Side-chain swaps in a nanobody against RsbW

The target is the serine-protein kinase RsbW from Geobacillus.

Target sequence: MWLSWVVSCQAGEEAVEWFDFIAKQAARLLAVRDADLFVLAVHEAVVNAVKEAKRAGDGSRTISLSFFVTADDVTVMVEDEGDGISLETIERLAGMTLADVLLAESGRGLLLIREAMDAMAWMERPDGRRVLVMAMKRKAGWEGGDG

Starting nanobody, numbered sequentially along the chain: QVQLQESGGGLVQAGGSLRLSCAASERTFSNGATGWFRQGPGKEREFAAAISWNGSITYYADSVKGRFTISRDNDKNTVYLQMNSLKPDDTAVYYCAASNVFWIFGPIPEPLYYYWGQGTQVTVSS

Predicted complex (target, then binder):
């Protein structure tokens, strides 16, 4: 059985602080393996979404975080109402090494997500947009609850 | 409406090989990842292998890495799982699953697979 919910906010500086708070509460309540890294990854994803909304000149754009929780992991989807990333770009990112990241002028936020999370992907919505998907494992049960 | 049909399961001796196939009924797998999951007796369903939409990225569970190979043939709208050096612990119902997720790294979480086959039994005797 999976639990899921969505929180939304207009793209702006306030969204970053609001989603940081939400991610922190979620990380603690759901016992992700590393709460600080979880919050960092969500932060980077939201900052990227806010930057894209500003670059597009659309202050009314909404950012949504969808959470999916299983016994083993927490998955976060970040949707920003943009057109999404191209398949060519996705393939390029999948092939990047740490050295490639250090030479890149942008995209470091996505690489920080890669280092923080246990899984990363893009999901195609029915309208053809692609949304960022990230996942982190939860801490082990009663005997492995230290984190 | 994608329907997935697995085939190729059966009984095999330890050390043997089987090739599973997963064919889609209507749409291609070209818009997302396809994976194989398995459920052994008395166990929870677990991830085994996955392949990206264009075949360039594969991921394997540690328990099958080096023995299983996933591949795809987009012209036939089919994904394959070649299982070599089979062990009794590989005995399970194997499920094919598909998603609209374009994979970067790590196992795609099970909730993101929308379409599932009915499963095919693989039994490995000692």
């Amino acid at each position: 059985m999976w639990l899921s919910w969505v929180v939304s906010c207009q793209a702006g500086e306030e969204a970053v602080e609001w989603f940081d708070f939400i991610a922190k509460q979620a990380a603690r309540l759901l016992a992700v393996r590393d709460a600080d890294l979880f919050v960092l990854a969500v932060h980077e994803a939201v900052v990227n979404a806010v930057k894209e909304a500003k670059r597009a000149g659309d202050g009314s754009r909404t950012i949504s975080l969808s959470f999916f929780v299983t016994a083993d992991d927490v998955t976060v989807m970040v949707e920003d109402e943009g057109d999404g990333i191209s398949l060519e770009t996705i393939e390029r990112l999948a092939g990047m090494t740490l050295a490639d990241v250090l030479l890149a002028e942008s995209g470091r936020g996505l690489l920080l997500i890669r280092e923080a999370m246990d899984a990363m992907a893009w999901m195609e919505r029915p309208d053809g947009r692609r949304v960022l998907v990230m996942a982190m494992k939860r801490k082990a049960g009663w005997e492995g609850g230290d984190g | 409406q994608v329907q997935l049909q697995e085939s190729g399961g059966g009984l095999v001796q330890a050390g043997g090989s089987l090739r599973l196939s997963c064919a889609a009924s209507e749409r291609t797998f070209s818009n997302g990842a396809t994976g194989w999951f398995r459920q052994g007796p008395g166990k929870e369903r677990e991830f085994a292998a996955a392949i990206s939409w264009n075949g360039s990225i594969t991921y394997y569970a540690d328990s099958v890495k080096g023995r299983f190979t996933i591949s795809r043939d987009n012209d036939k709208n089919t994904v394959y799982l070649q299982m070599n050096s089979l062990k009794p612990d590989d005995t399970a119902v194997y499920y094919c699953a598909a998603s609209n997720v374009f994979w970067i790294f790590g196992p795609i979480p099970e909730p993101l697979y929308y379409y599932w086959g009915q499963g095919t039994q693989v039994t490995v005797s000692s």

None of these binders was made or tested, so every structure and binding outcome here is a computed prediction.

Design 1 makes the swap P109->Q in the binder's CDR3 loop, where the proline only grazes target residues D73, T75 and A135. Does this give the target a stronger partner than the starting nanobody, our first baseline?

Prediction: No, a weaker one. The glutamine rests against target D73 and forms a hydrogen bond with it, but that may not repay the loss of proline's stiffening effect on the loop. The baseline keeps P109.

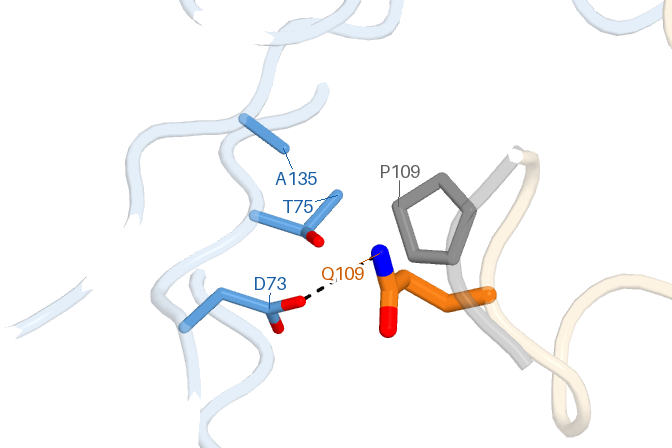
P109->Q beside target D73, T75 and A135, with the old side chain in gray, the new one in orange and target residues in blue. Throughout, dashed lines are the polar contacts of just the one model drawn; the text follows the consensus of the predictions, so the two can differ.

Design 2 carries S56->G in the binder's CDR2, at a serine with no lasting contact with the target. If it were built, would it beat the baseline at binding?

Prediction: Probably not; they would be about even. Glycine makes no lasting contact either, which suggests that the serine hydroxyl contributes little. The swap is not kept.

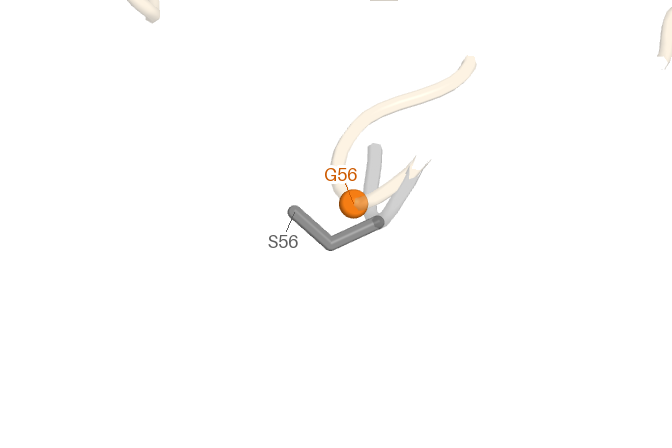
S56->G, with the old binder laid onto the new pose and no target residue near enough to draw.

Design 3 introduces G106->D in the binder's CDR3, where the glycine lightly brushes target D118 and A119. What happens to binding?

Prediction: Binding decreases sharply. The binder can no longer be placed on the target with confidence, so there are no new contacts to interpret. The added side chain may crowd the target or strain the loop, and repulsion from target D118 could add to the cost. G106 stays.

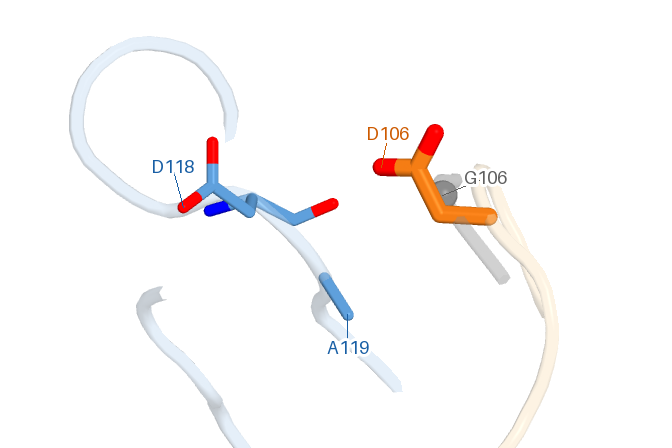
G106->D beside target D118 and A119.

Design 4 applies S56->Q to the binder's CDR2 serine, which has no settled partner on the target. Is it likely to gain or lose affinity?

Prediction: Likely neither; affinity probably holds. Despite its longer reach, glutamine finds no steady contact, so this position seems to lie outside the working interface. The baseline is unchanged.

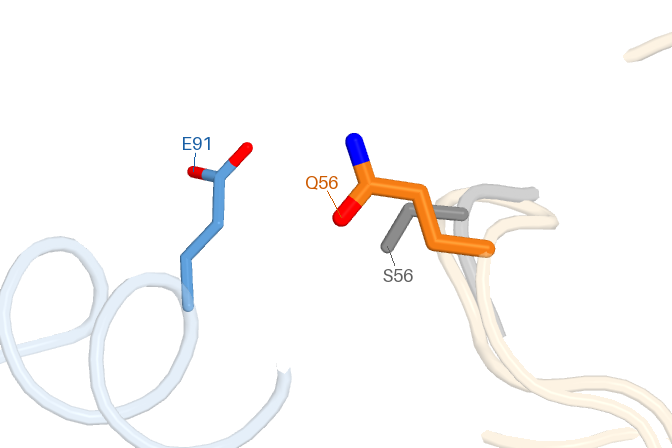
S56->Q with target E91.

Design 5 makes the swap F105->D in CDR3. The binder's phenylalanine lies against target R114, M117, D118, A119 and M120, and its backbone hydrogen-bonds to that of M120. Would the variant be a stronger or a weaker candidate for binding?

Prediction: Weaker, it seems. No reliable bound arrangement emerges. Although target R114 might offer a salt bridge, a short, charged aspartate probably cannot replace the ring's broad packing, and it may be repelled by target D118. F105 is retained.

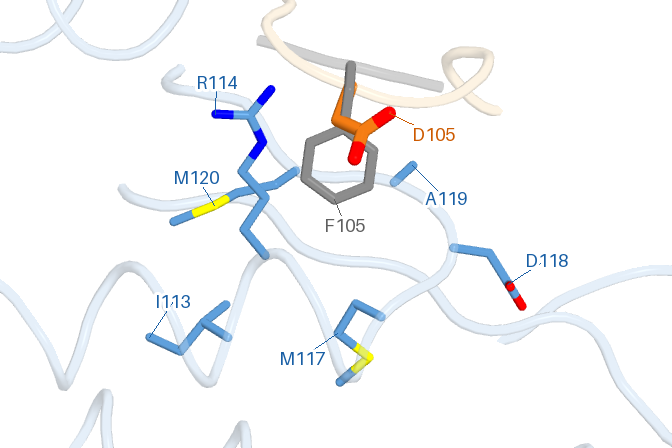
F105->D among target I113, R114, M117, D118, A119 and M120.

Design 6 puts G106->T at the binder glycine that skims target D118 and A119. Does this improve, impair or maintain binding?

Prediction: It likely impairs binding severely. The model cannot settle on how the binder sits. Threonine is neutral, so charge alone cannot explain the losses at this position. A lack of room, or a backbone shape that needs glycine, would fit both swaps. The baseline stands.

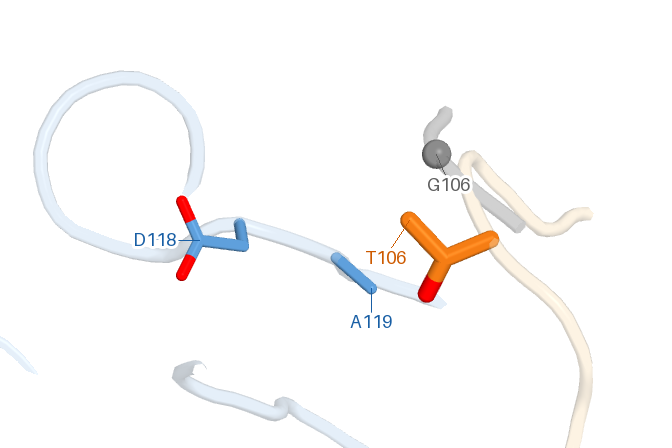
G106->T beside target D118 and A119.

Design 7 uses G106->L, placing a hydrophobic side chain on the same binder position next to target D118 and A119. Does the target get a stronger partner than the baseline?

Prediction: No, a far weaker one. Again the binder's placement is uncertain. With charged, polar and hydrophobic replacements all faring badly, glycine's small size or backbone freedom is probably what matters. G106 remains.

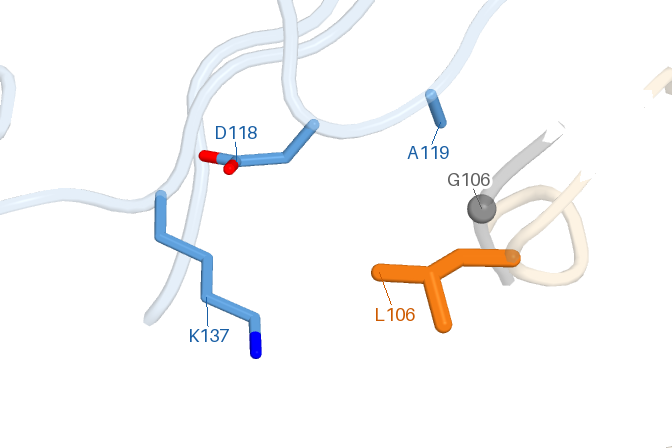
G106->L with target D118, A119 and K137.

Design 8 removes a hydroxyl from the binder's CDR3 through Y114->F. The tyrosine makes only glancing contact with target M123. Assuming the variant were built, would it outdo the baseline at binding?

Prediction: Probably not; the two would be roughly level. The phenylalanine settles more fully against target M123, a reasonable nonpolar pairing, but apparently one that adds too little to matter. The baseline keeps Y114.

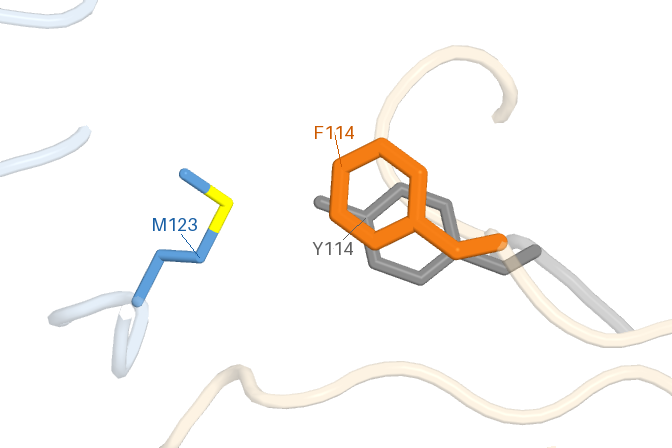
Y114->F next to target M123.

Design 9 introduces P111->F in the binder's CDR3, where the proline rests on target W2 and T70. How does binding respond?

Prediction: Binding increases. The phenylalanine takes up different partners, F68, T75 and M77 on the target's strands, and neighboring binder L112 gains contact with M77 too. A large aromatic ring probably covers this mostly nonpolar patch in a way proline cannot. This design becomes the baseline.

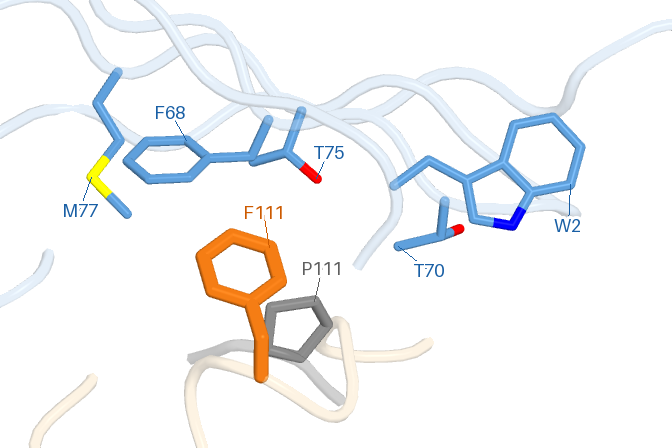
P111->F with target W2, F68, T70, T75 and M77.

Design 10 adds N100->M in CDR3. The binder's asparagine shares a backbone-to-backbone hydrogen bond with target E124. Is the variant likely to gain or lose affinity?

Prediction: It is likely to lose affinity. Methionine keeps the same hydrogen bond, so the contacts do not explain the loss. The asparagine side chain might help shape the loop. N100 stays.

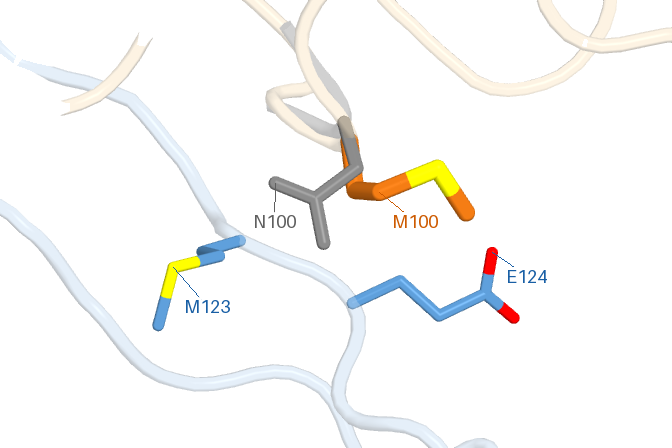
N100->M beside target M123 and E124.

Design 11 makes the swap I57->P in the binder's CDR2, where the isoleucine just reaches target A94. Would this be a stronger or a weaker candidate for binding?

Prediction: Neither; it seems equivalent. Proline has no persistent contact with the target, which suggests that the light touch on target A94 is dispensable. The swap is not carried forward.

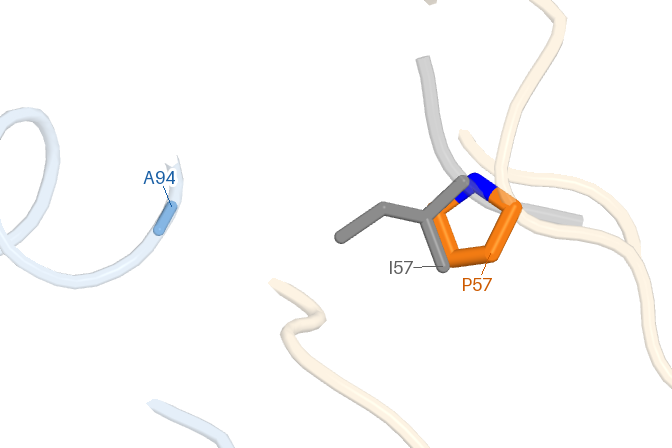
I57->P near target A94.

Design 12 applies N100->V to the binder residue whose backbone pairs with that of target E124. Would you expect it to improve, impair or maintain binding?

Prediction: It likely impairs binding. Valine loses the hydrogen bond and only brushes target W122, M123 and E124. Since methionine keeps that bond and also falls short, the more consistent inference is that the small, polar asparagine supports the loop in a way neither hydrophobic residue does. The baseline keeps N100.

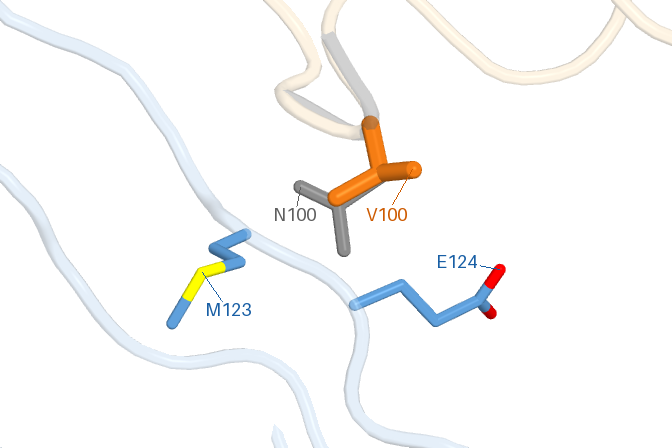
N100->V beside target M123 and E124.

Design 13 carries F102->R in CDR3. The binder's phenylalanine nestles against target L87, I90, E124 and R130, with a backbone hydrogen bond to target W122. Does the swap give the target a stronger partner?

Prediction: No, an equivalent one. Arginine keeps that backbone bond and lies along target L87 and W122. Elsewhere, binder I104 gains contact with target A121, while binder N100 loses its hydrogen bond to target E124. Arginine's long carbon stem may partly stand in for the ring, leaving gains and losses in balance. F102 is retained.

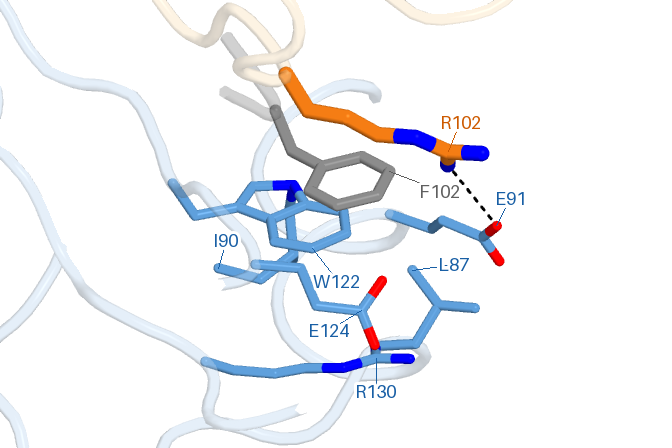
F102->R among target L87, I90, E91, W122, E124 and R130.

Design 14 makes the swap I104->F in CDR3. The binder's isoleucine contacts target I90, A94, M120 and W122, and its backbone hydrogen-bonds to that of M120. If built, would this variant beat the baseline at binding?

Prediction: Most likely yes, and by a wide margin. The new ring sits against target A121, giving up the isoleucine's contacts and backbone bond. Around it, binder F102 gains target W122 and M123, and binder W103 gains target I90. Meanwhile, binder W53, V101 and F105 lose contact with target E91, M123 and M117, respectively. The benefit may therefore come from the loop resettling, with neighboring aromatic rings fitting better against the target's helix and strand. This design becomes the baseline, carrying both F104 and F111.

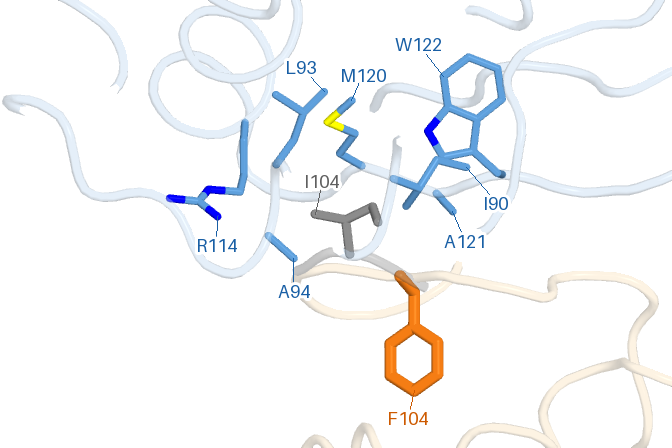
I104->F among target I90, L93, A94, R114, M120, A121 and W122.

Design 15 introduces F111->N. In the current baseline, this binder ring covers target M1, F68, T75 and M77. What happens to binding?

Prediction: Binding decreases. Asparagine makes only faint contact with target F68 and T75, and none with the two methionines. It is probably too small and polar for this patch. F111 stays.

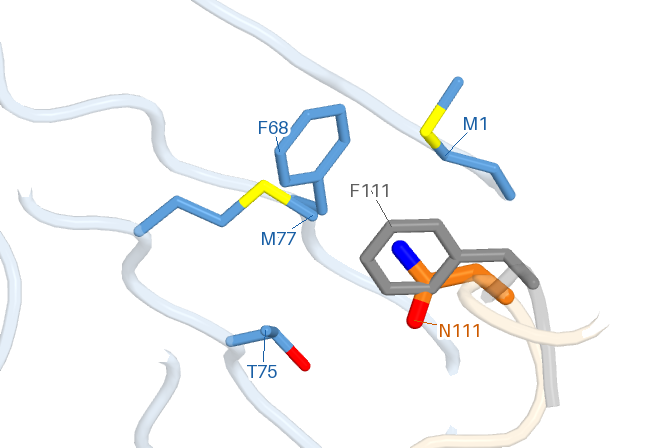
F111->N with target M1, F68, T75 and M77.

Design 16 applies F111->E to the same binder ring, which rests on target M1, F68, T75 and M77. Is affinity likely to rise or fall?

Prediction: It is likely to fall. Glutamate loses the ring's packing and brings its negative charge close to target D73. Repulsion may contribute, but neutral asparagine also falls short, so lost nonpolar contact is the likelier shared cause. The baseline is unchanged.

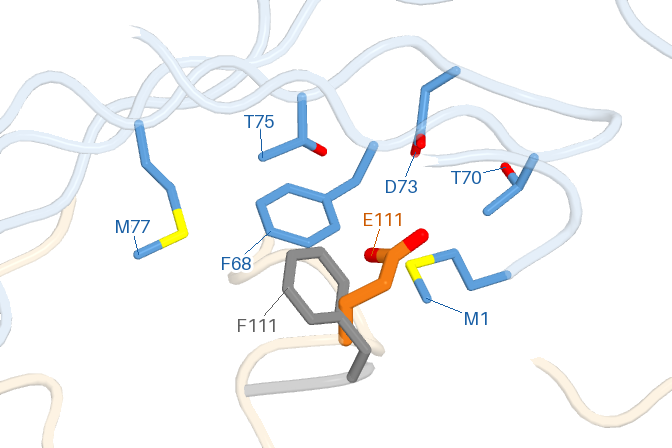
F111->E with target M1, F68, T70, D73, T75 and M77.

The best design overall is design 14, which combines P111->F and I104->F. Its interface is modelled with confidence, and it is predicted to bind far better than the starting nanobody.

Final sequence: QVQLQESGGGLVQAGGSLRLSCAASERTFSNGATGWFRQGPGKEREFAAAISWNGSITYYADSVKGRFTISRDNDKNTVYLQMNSLKPDDTAVYYCAASNVFWFFGPIPEFLYYYWGQGTQVTVSS

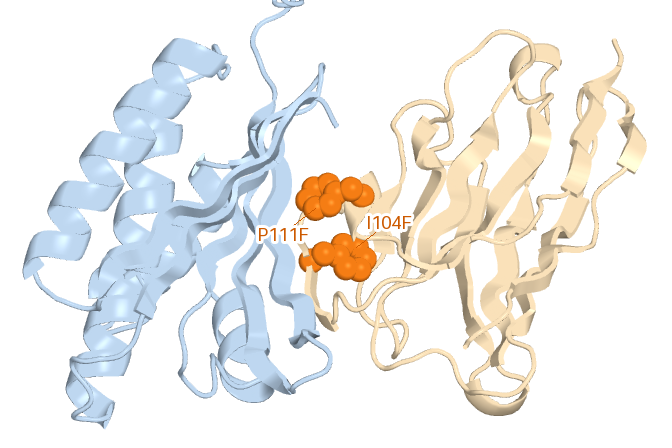
The whole final complex, with the target in pale blue, the binder in pale orange and the side chains changed by I104->F and P111->F as orange spheres.

For this target, the predictions favor a CDR3 that pairs its backbone with a target strand and spreads aromatic side chains around it. Binder N100 hydrogen-bonds to the backbone of target E124, binder F102 and W103 to that of target W122, and binder F105 to that of target M120. The binder's F102 and W103 also cover the target's helical patch of L87, I90 and A94, though arginine is tolerated at 102 in the one setting tried. Phenylalanine is strongly favored over isoleucine at binder position 104, beside target A121, and favored over aspartate at 105, beside target R114.

Farther along the loop, the predictions favor a large nonpolar ring at binder position 111, over target M1, F68, T75 and M77. Binder P107 adds contact with target A119, and binder L112 with target M123 and V133. The swaps tried at binder positions 56, 57 and 114 make little predicted difference. The changes to avoid in the binder appear to be adding a side chain at G106, replacing N100 with a hydrophobic residue, trading P109 for glutamine, and exchanging the ring at 105 for an acid or the ring at 111 for a polar or acidic residue.